# A minibinder against a tRNA-guanine transglycosylase-like domain

The target was a eukaryotic tRNA-guanine(15) transglycosylase-like domain-containing protein.

Target sequence: MALRFEILGRFNRARAANLTLPHHVCQTPLFMPVGTQGTIKGLATNQLEDIGCQIILGNTYHLALRPTSELIDELGGLHKFMNWPRALLTDSGGFQMVSLLHLSDITEKGVTFQSPVDGKPMLLTPEESIQIQNRIGADIIMALDDVVKTTITGPRIEEAMYRTLRWIDRCIAAHKRPKEQNLFGIVQGGLDPVLRDICVRGLVDRNLPGW

Starting binder: DFEARAMVFRDDDGNVVEMFMLDDGDGTFFVVVSLDPDGDVTLSVSDDDDDSVEFTFPNLDETAVLIVAVDDNVFIIRVNPETQNIQVFFMRNS

A model of the two together, with the target as the first chain:
């Protein structure tokens, strides 16, 4: 386990806590600045440090396309590549693909889409998503899940929830750095409380550092 | 044993709301995160006795991450106001 927290102070029900991650001890409560990403968004990383940012988001999808996770890995990880010494969180990359309406297709294998850079077909699998995030080296990484629009109805919601549970097992098996990077599960089930309960129980039973 | 339930819905005012119910056998614990159409985020954590704490973060127009501690738990809340997605994450303390 590469994550722990310690409750420091009490103010009614609110707490001050230290969240210890591999690269930083984050003091809670915290709010990550608007517009932060793994690539620079108008601010250099030393400027982000100076204003007190403790954790920033890495954009897994963007980094996998440019400059690629392989190059980031060769350079010693995203912390070294962008000269950022504190905590990083990356998503799976799948959410950006699903948000682009007609650019993706989801099957049991993974998410198939056309690259927005060159139009070539790409496949993002649970295994590849974890490999990319392992190369990036974030403190918290996210499992690839089968994302559906919350408001749809019908069997697709149940399909997405159960696939997400099958995919967490593939993510766990592919994860080569469980002592350095914390894999979080994603709860699915749409607006169906029974399906969400099944998903949460399944994620809890997998003994993940977060969900 | 630990039990958790989660639901997401859109209320009559257009807010996207995620509600978690946590039950550790000794009591029930509610976490409610609301994202309104203007990008305001409200986090409320309460128990069966209506004892609650509330955090408000106005005018989110891009993805944001919040990490807060309530009682013996730390939560990560990831909000994307452009897509109206809310994700609440629980942590297993090691």
């Amino acid at each position: 386990m590469a994550l722990r927290f310690e409750i420091l102070g009490r103010f009614n029900r609110a707490r001050a806590a230290n969240l210890t991650l591999p690269h930083h001890v984050c003091q809670t409560p915290l709010f990550m600045p608007v517009g932060t990403q793994g690539t620079i968004k108008g601010l250099a990383t030393n400027q982000l440090e100076d204003i007190g940012c403790q954790i920033i988001l890495g954009n897994t999808y963007h980094l996998a396309l440019r400059p690629t996770s392989e190059l980031i890995d060769e350079l010693g990880g995203l912390h070294k590549f962008m000269n950022w010494p504190r905590a990083l969180l990356t998503d799976s990359g799948g959410f950006q693909m699903v948000s682009l309406l007609h650019l993706s297709d989801i099957t049991e294998k993974g998410v198939t889409f056309q690259s927005p850079v060159d139009g070539k077909p790409m496949l993002l699998t649970p295994e590849e998503s974890i490999q990319i995030q392992n190369r990036i080296g974030a403190d918290i990484i996210m499992a690839l899940d089968d994302v559906v629009k919350t408001t749809i109805t019908g069997p697709r919601i149940e399909e997405a929830m159960y696939r997400t549970l099958r995919w967490i097992d593939r993510c766990i098996a592919a994860h080569k750095r469980p002592k350095e990077q914390n894999l979080f599960g994603i709860v699915q089930g749409g607006l169906d409380p029974v399906l969400r309960d099944i998903c949460v129980r399944g994620l809890v039973d997998r003994n993940l550092p977060g969900w | 044993d630990f039990e958790a339930r989660a639901m997401v819905f859109r209320d009559d005012d257009g807010n996207v709301v995620e509600m978690f119910m946590l039950d550790d056998g000794d009591g029930t614990f509610f976490v409610v995160v609301s994202l309104d159409p203007d990008g305001d985020v409200t986090l409320s954590v309460s128990d069966d006795d209506d004892d609650s704490v509330e955090f408000t973060f106005p005018n989110l127009d891009e993805t944001a991450v919040l990490i807060v501690a309530v009682d013996d738990n730390v939560f990560i809340i990831r909000v994307n106001p452009e897509t109206q997605n809310i994700q609440v994450f629980f942590m297993r303390n090691s």

All structures and binding changes described here are computational predictions, not experimental observations.

## 1. Phe29Tyr

Binder Phe29, on strand 3, only grazed target Arg13. The Phe29Tyr mutant had higher predicted affinity than the starting design and became the baseline.

Tyr29 merely brushed target Arg15, but the binder shifted: its Ala4 and Phe20 gained packing on target Trp211, while its Asp47 lost a salt bridge to target Arg13. The benefit probably came from this repositioning.

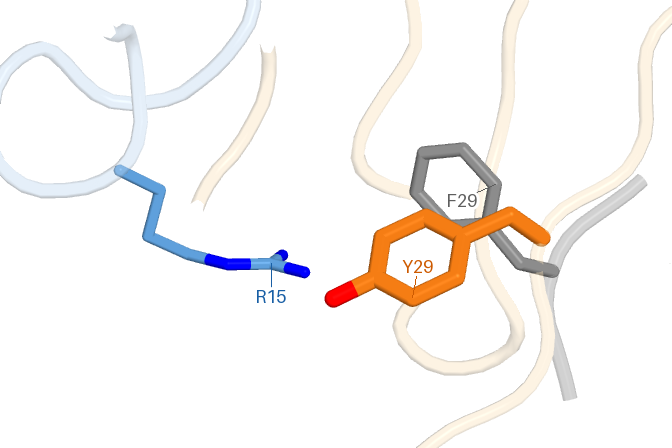
Phe29Tyr near target Arg15, with the old binder overlaid on the new pose, the old side chain gray, the new one orange and target residues blue. Dashes in these pictures mark polar contacts in a single prediction; a bond that most other predictions lack is treated as absent in the text.

## 2. Asn85Asp

Binder Asn85, on strand 8, hydrogen-bonded to both the side chain and the backbone of target Thr150. Against Asn85Asp, the baseline remained the better predicted binder.

Asp85 kept only the side-chain bond. Aspartate lacks the amide hydrogen-bond donor of asparagine, which may explain the loss.

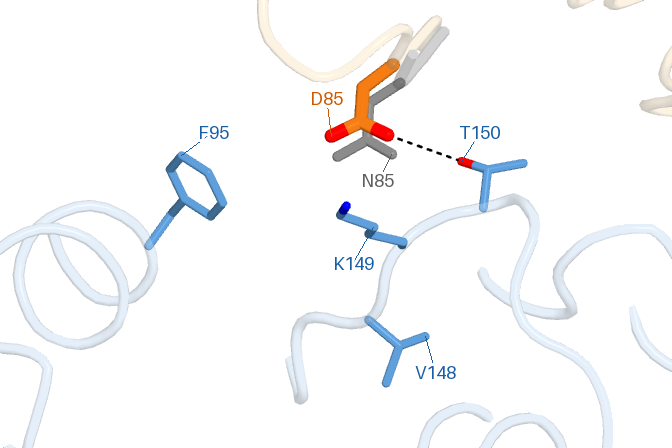
Asn85Asp with target Phe95, Val148, Lys149 and Thr150.

## 3. Ala6Ile and Glu54Gln

Binder Ala6, on strand 1, lightly touched target Arg196 and Val200, while binder Glu54 packed on target Leu8 and paired with its backbone. Introducing Ala6Ile and Glu54Gln brought a decline in predicted binding.

Ile6 packed on target Val187 and Val200, but Gln54 had no steady contact. The added hydrophobic packing perhaps failed to repay the lost backbone pairing.

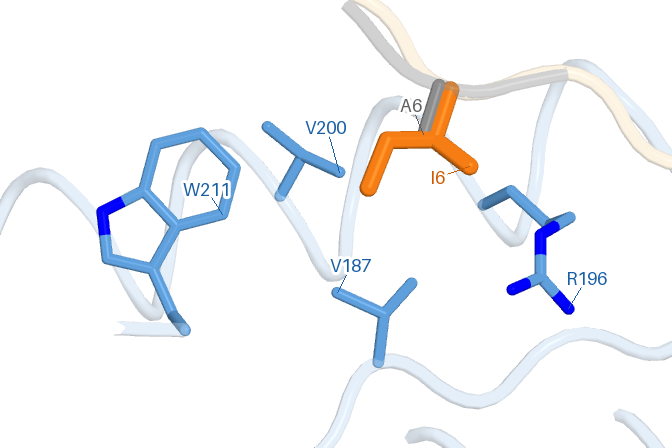
Ala6Ile with target Val187, Arg196, Val200 and Trp211.

## 4. Thr63Leu

Binder Thr63, in a loop, just reached target Val34. For the Thr63Leu mutant, computed affinity was lower than the baseline's.

Leu63 packed on target Val34 and Leu57, but the binder moved, losing its Phe20 contact with target Trp211 and its Asp47 salt bridge to target Arg15. A local gain may have been outweighed by distant losses.

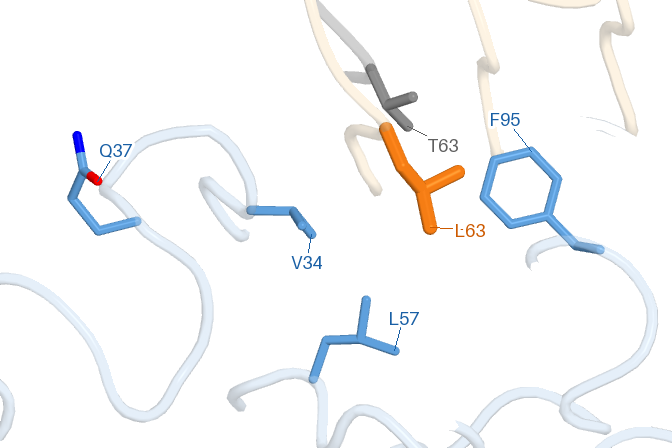
Thr63Leu with target Val34, Gln37, Leu57 and Phe95.

## 5. Ala6Ser, Val8Leu and Met91His

Binder Ala6 grazed target Arg196 and Val200, binder Val8 packed on target Thr150, Leu191 and Arg196, and binder Met91 lay against target Phe184. With Ala6Ser, Val8Leu and Met91His together, the mutant was predicted to bind less well than the baseline.

Ser6 hydrogen-bonded to target Arg196, and Leu8 added target Gly190 to its contacts. His91 traded packing on target Phe184 for a hydrogen bond to the backbone of target Pro209. A polar ring at a hydrophobic site was a plausible liability, though this swap was not tested alone.

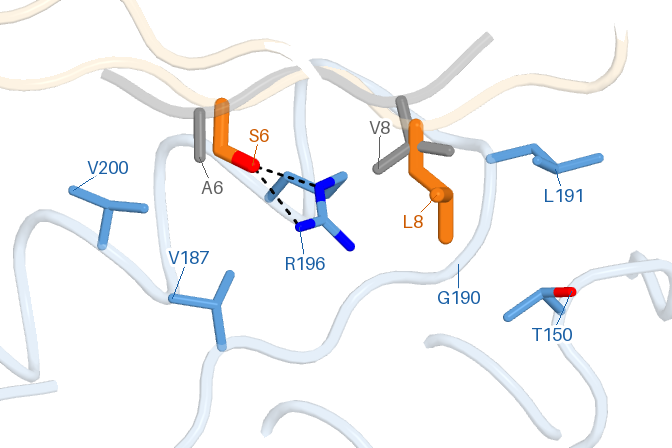
Val8Leu and Ala6Ser with target Thr150, Val187, Gly190, Leu191, Arg196 and Val200.

## 6. Val70Ser, Phe89Ala and Asn93Thr

Binder Val70 packed on target Phe11 and Arg15, and binder Phe89 on target Met142, Phe184, Ile186 and Trp211. Binder Asn93 hydrogen-bonded to the backbone of target Asn18 and Thr20. Combining Val70Ser, Phe89Ala and Asn93Thr weakened modelled binding.

The pose shifted, leaving Ser70 and Thr93 with only glancing contacts and Ala89 without target Ile186 and Trp211. Removing an aromatic ring from so hydrophobic a patch was probably costly, but any of the swaps could have contributed.

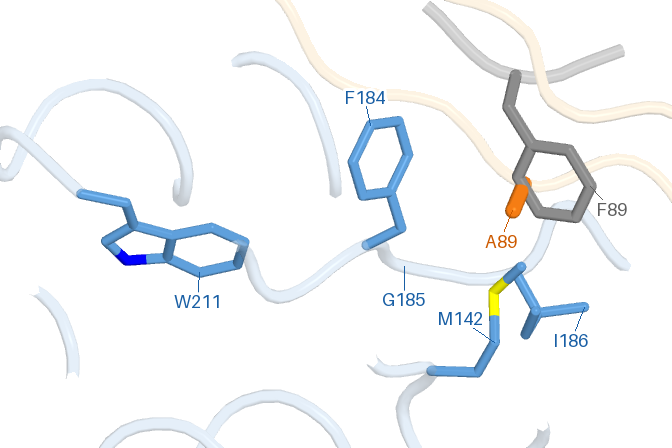
Phe89Ala with target Met142, Phe184, Gly185, Ile186 and Trp211.

## 7. Val45Thr, Val53Phe and Leu60Asp

Binder Val45 rested on target Phe11, binder Val53 on target Gly9, Arg10 and Phe11, and binder Leu60 just touched target Leu3. The mutant carrying Val45Thr, Val53Phe and Leu60Asp fell below the baseline in predicted affinity.

In a shifted pose, Thr45 met target Arg13, Phe53 met target Ala14, and Asp60 found no lasting partner. Losing the packing around target Phe11 may have mattered.

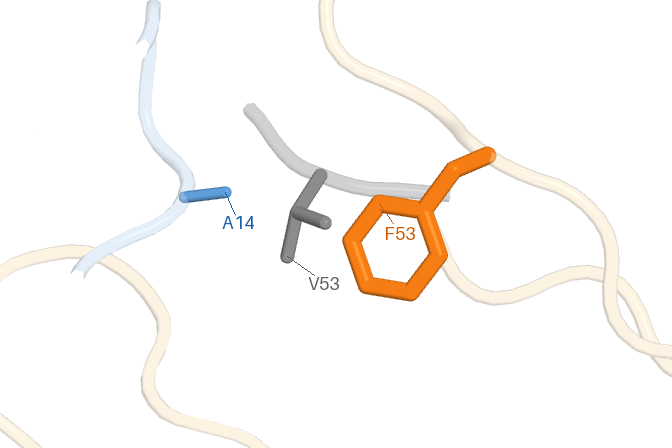
Val53Phe near target Ala14, with the old binder overlaid on the new pose.

## 8. Ile76Val

Binder Ile76, on strand 7, packed on target Phe184. With Ile76Val in place, the baseline was still expected to be the better binder.

Val76 kept that contact, so the contacts offered no clear explanation. Being one carbon smaller, it may have filled the site less snugly.

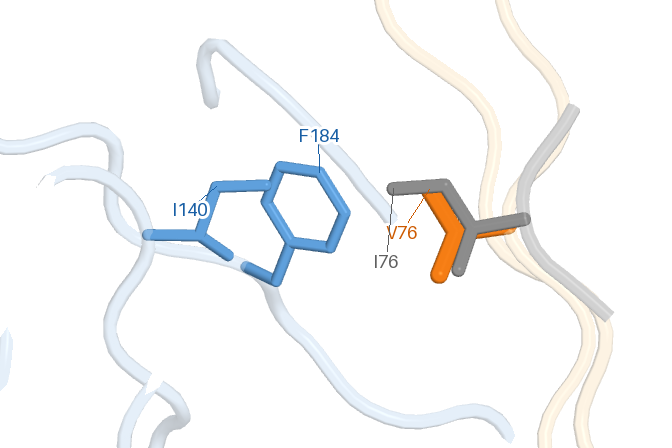
Ile76Val with target Ile140 and Phe184.

## 9. Val16Ser, Asn80Thr and Gln87Arg

Binder Val16, Asn80 and Gln87 lightly touched target Thr151, Phe95 and Ile186, respectively. Introducing Val16Ser, Asn80Thr and Gln87Arg reduced predicted binding.

Ser16 and Thr80 made no stable contacts, and Arg87 only skimmed target Asp145, Ile186 and Gln188. The binder shifted and lost its Asp47 salt bridge to target Arg15, a loss that the new side chains apparently did little to offset.

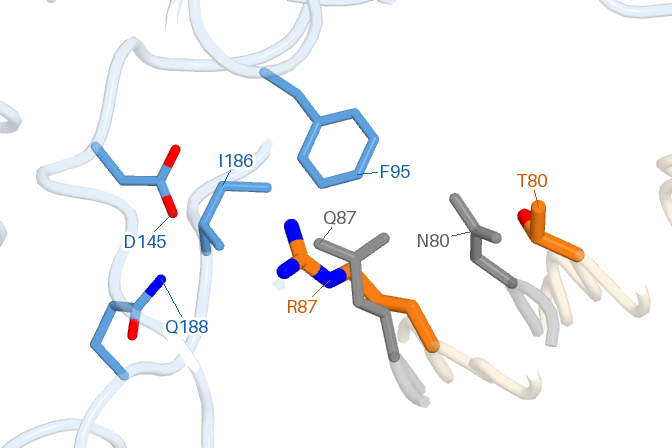
Gln87Arg and Asn80Thr with target Phe95, Asp145, Ile186 and Gln188.

## 10. Ala69Val and Gln84Leu

Binder Ala69, on strand 6, packed on target Ala17 and Thr28 and hydrogen-bonded to both through its backbone. Binder Gln84 brushed target Lys149, Thr150 and Thr151. For Ala69Val with Gln84Leu, predicted affinity was far lower than the baseline's.

The mutant could not be placed on the target with confidence. Branched valine may have crowded the close backbone pairing, although Gln84Leu could not be ruled out.

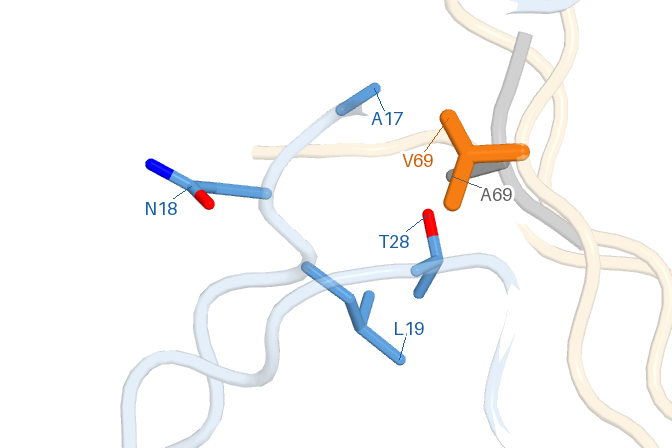
Ala69Val with target Ala17, Asn18, Leu19 and Thr28.

## 11. Phe90Met

Binder Phe90, on strand 8, packed on target Trp211 and paired with its backbone. Against Phe90Met, the baseline was by far the better predicted binder.

Met90 preserved the backbone bond but lost the packing, and the pose shifted. Flexible methionine seemed a poor substitute for a broad, rigid aromatic face.

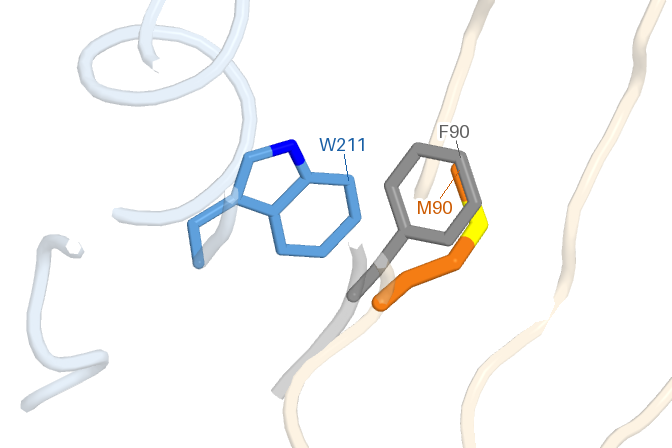
Phe90Met with target Trp211.

## 12. Asp47Asn

Binder Asp47, on strand 4, formed a salt bridge with target Arg15. Introducing Asp47Asn led to a drop in computed binding.

Neutral Asn47 packed on target Arg13 instead, and binder Asp51 also lost its salt bridge to target Arg15. In this pose, the arginine-rich loop appeared to favor a negative charge.

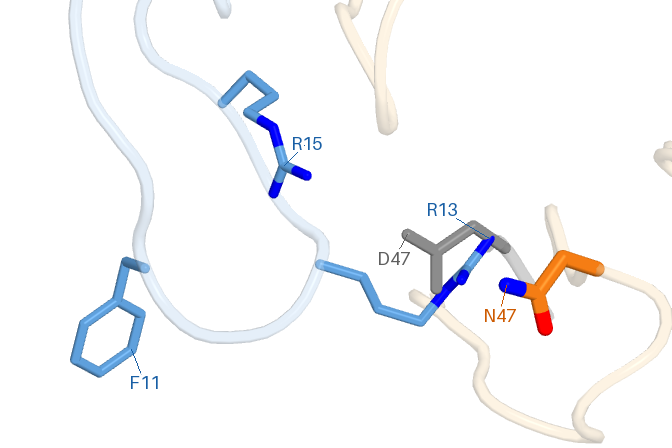
Asp47Asn with target Phe11, Arg13 and Arg15.

## 13. Val8Leu and Val65Ile

Binder Val8 packed on target Thr150, Leu191 and Arg196, while binder Val65, on strand 6, packed on target Met32 and paired with its backbone. The mutant with Val8Leu and Val65Ile had higher predicted affinity and became the new baseline.

Both residues kept their partners, and the backbone of binder Ala6 gained a hydrogen bond to target Arg196. Slightly larger aliphatic side chains may have filled the existing sites better, though neither swap could be credited alone.

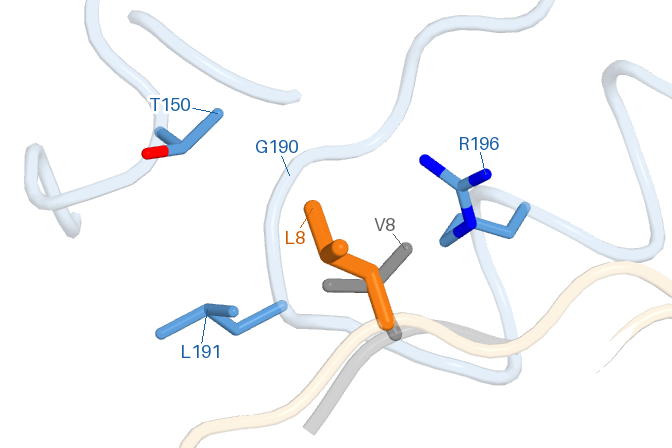
Val8Leu with target Thr150, Gly190, Leu191 and Arg196.

## 14. Ala6Ser, Thr63Leu and Asp71Ala

Binder Ala6 had its backbone bond to target Arg196, and binder Thr63 now packed on target Val34. Binder Asp71, in a loop, held target Arg15 by a salt bridge and a backbone bond. With Ala6Ser, Thr63Leu and Asp71Ala, the mutant was predicted to outperform the baseline, and replaced it.

The pose shifted. Ser6 hydrogen-bonded to target Arg196 and, through its backbone, to target Asp197, while Leu63 and Ala71 only grazed target Val34 and Phe5, respectively. The new polar network may have helped, but Ala6Ser and Thr63Leu had each appeared in a weaker mutant, so the gain probably depended on the combination.

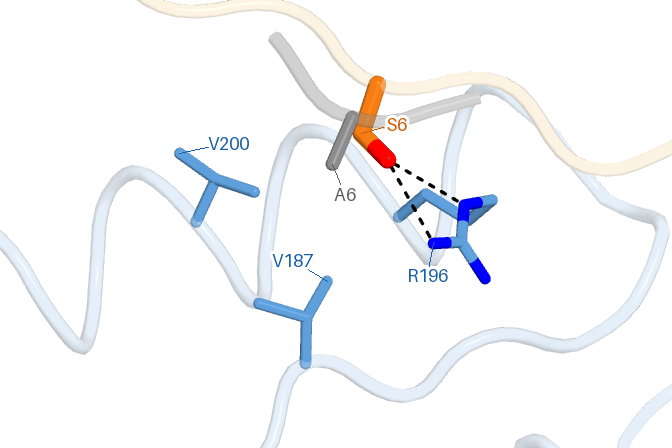
Ala6Ser with target Val187, Arg196 and Val200.

## 15. Phe2Leu, Glu3Asp and Glu18Lys

Binder Phe2 packed on target Val204, binder Glu3 brushed target Arg201, and binder Glu18 formed a salt bridge with target Arg196. Introducing Phe2Leu, Glu3Asp and Glu18Lys caused a steep decline in predicted binding.

The binder moved, Leu2 lost steady contact, and Lys18 placed a positive charge near target Arg196. Asp3 bridged to that arginine, but binder Ser6 lost its bond to it. Charge repulsion and lost packing were both plausible causes.

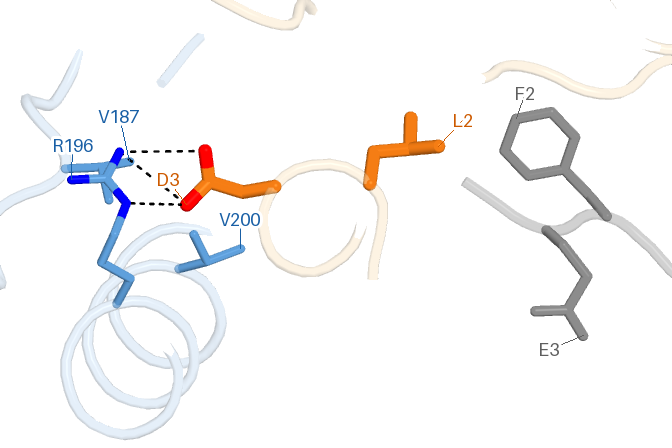
Glu3Asp and Phe2Leu with target Val187, Arg196 and Val200, with the old binder overlaid on the new pose.

## What the target wants from a binder

The best design was mutant 14, which carried Ala6Ser, Val8Leu, Phe29Tyr, Thr63Leu, Val65Ile and Asp71Ala. It had a confidently modelled interface and was predicted to bind far better than the starting design.

Final binder: DFEARSMLFRDDDGNVVEMFMLDDGDGTYFVVVSLDPDGDVTLSVSDDDDDSVEFTFPNLDELAILIVAVADNVFIIRVNPETQNIQVFFMRNS

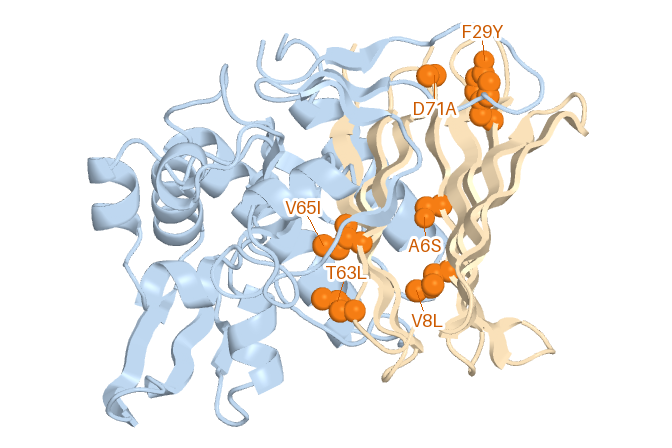
The final complex, with the target pale blue, the binder pale orange and the side chains that differ from the start as orange spheres.

The predictions favored a binder held by backbone pairing along two strands. Binder Ile65, Ile67 and Ala69 paired with target Met32, Leu30 and Ala17, while binder Val88 and Phe90 paired with target Val187 and Gly185. Aliphatic side chains suited binder positions 65 and 67, and position 69 was probably best kept small.

Around target Phe184, the predictions favored substantial hydrophobic residues: binder Ile76, Phe89 and Met91. Binder position 90 preferred phenylalanine, which ended up against target Leu203 and Val204. Target Arg196 was well served by binder Ser6, Leu8 and the acidic Glu18, and target Thr150 by the amide of binder Asn85. Binder Tyr29 and Asp47 were favored over phenylalanine and asparagine, although neither held a steady contact in the final pose.

The predictions argued against shrinking the hydrophobic anchors, replacing aromatic Phe90 with methionine and, less certainly because the swaps were grouped, crowding the backbone pairing or placing a positive charge beside target Arg196.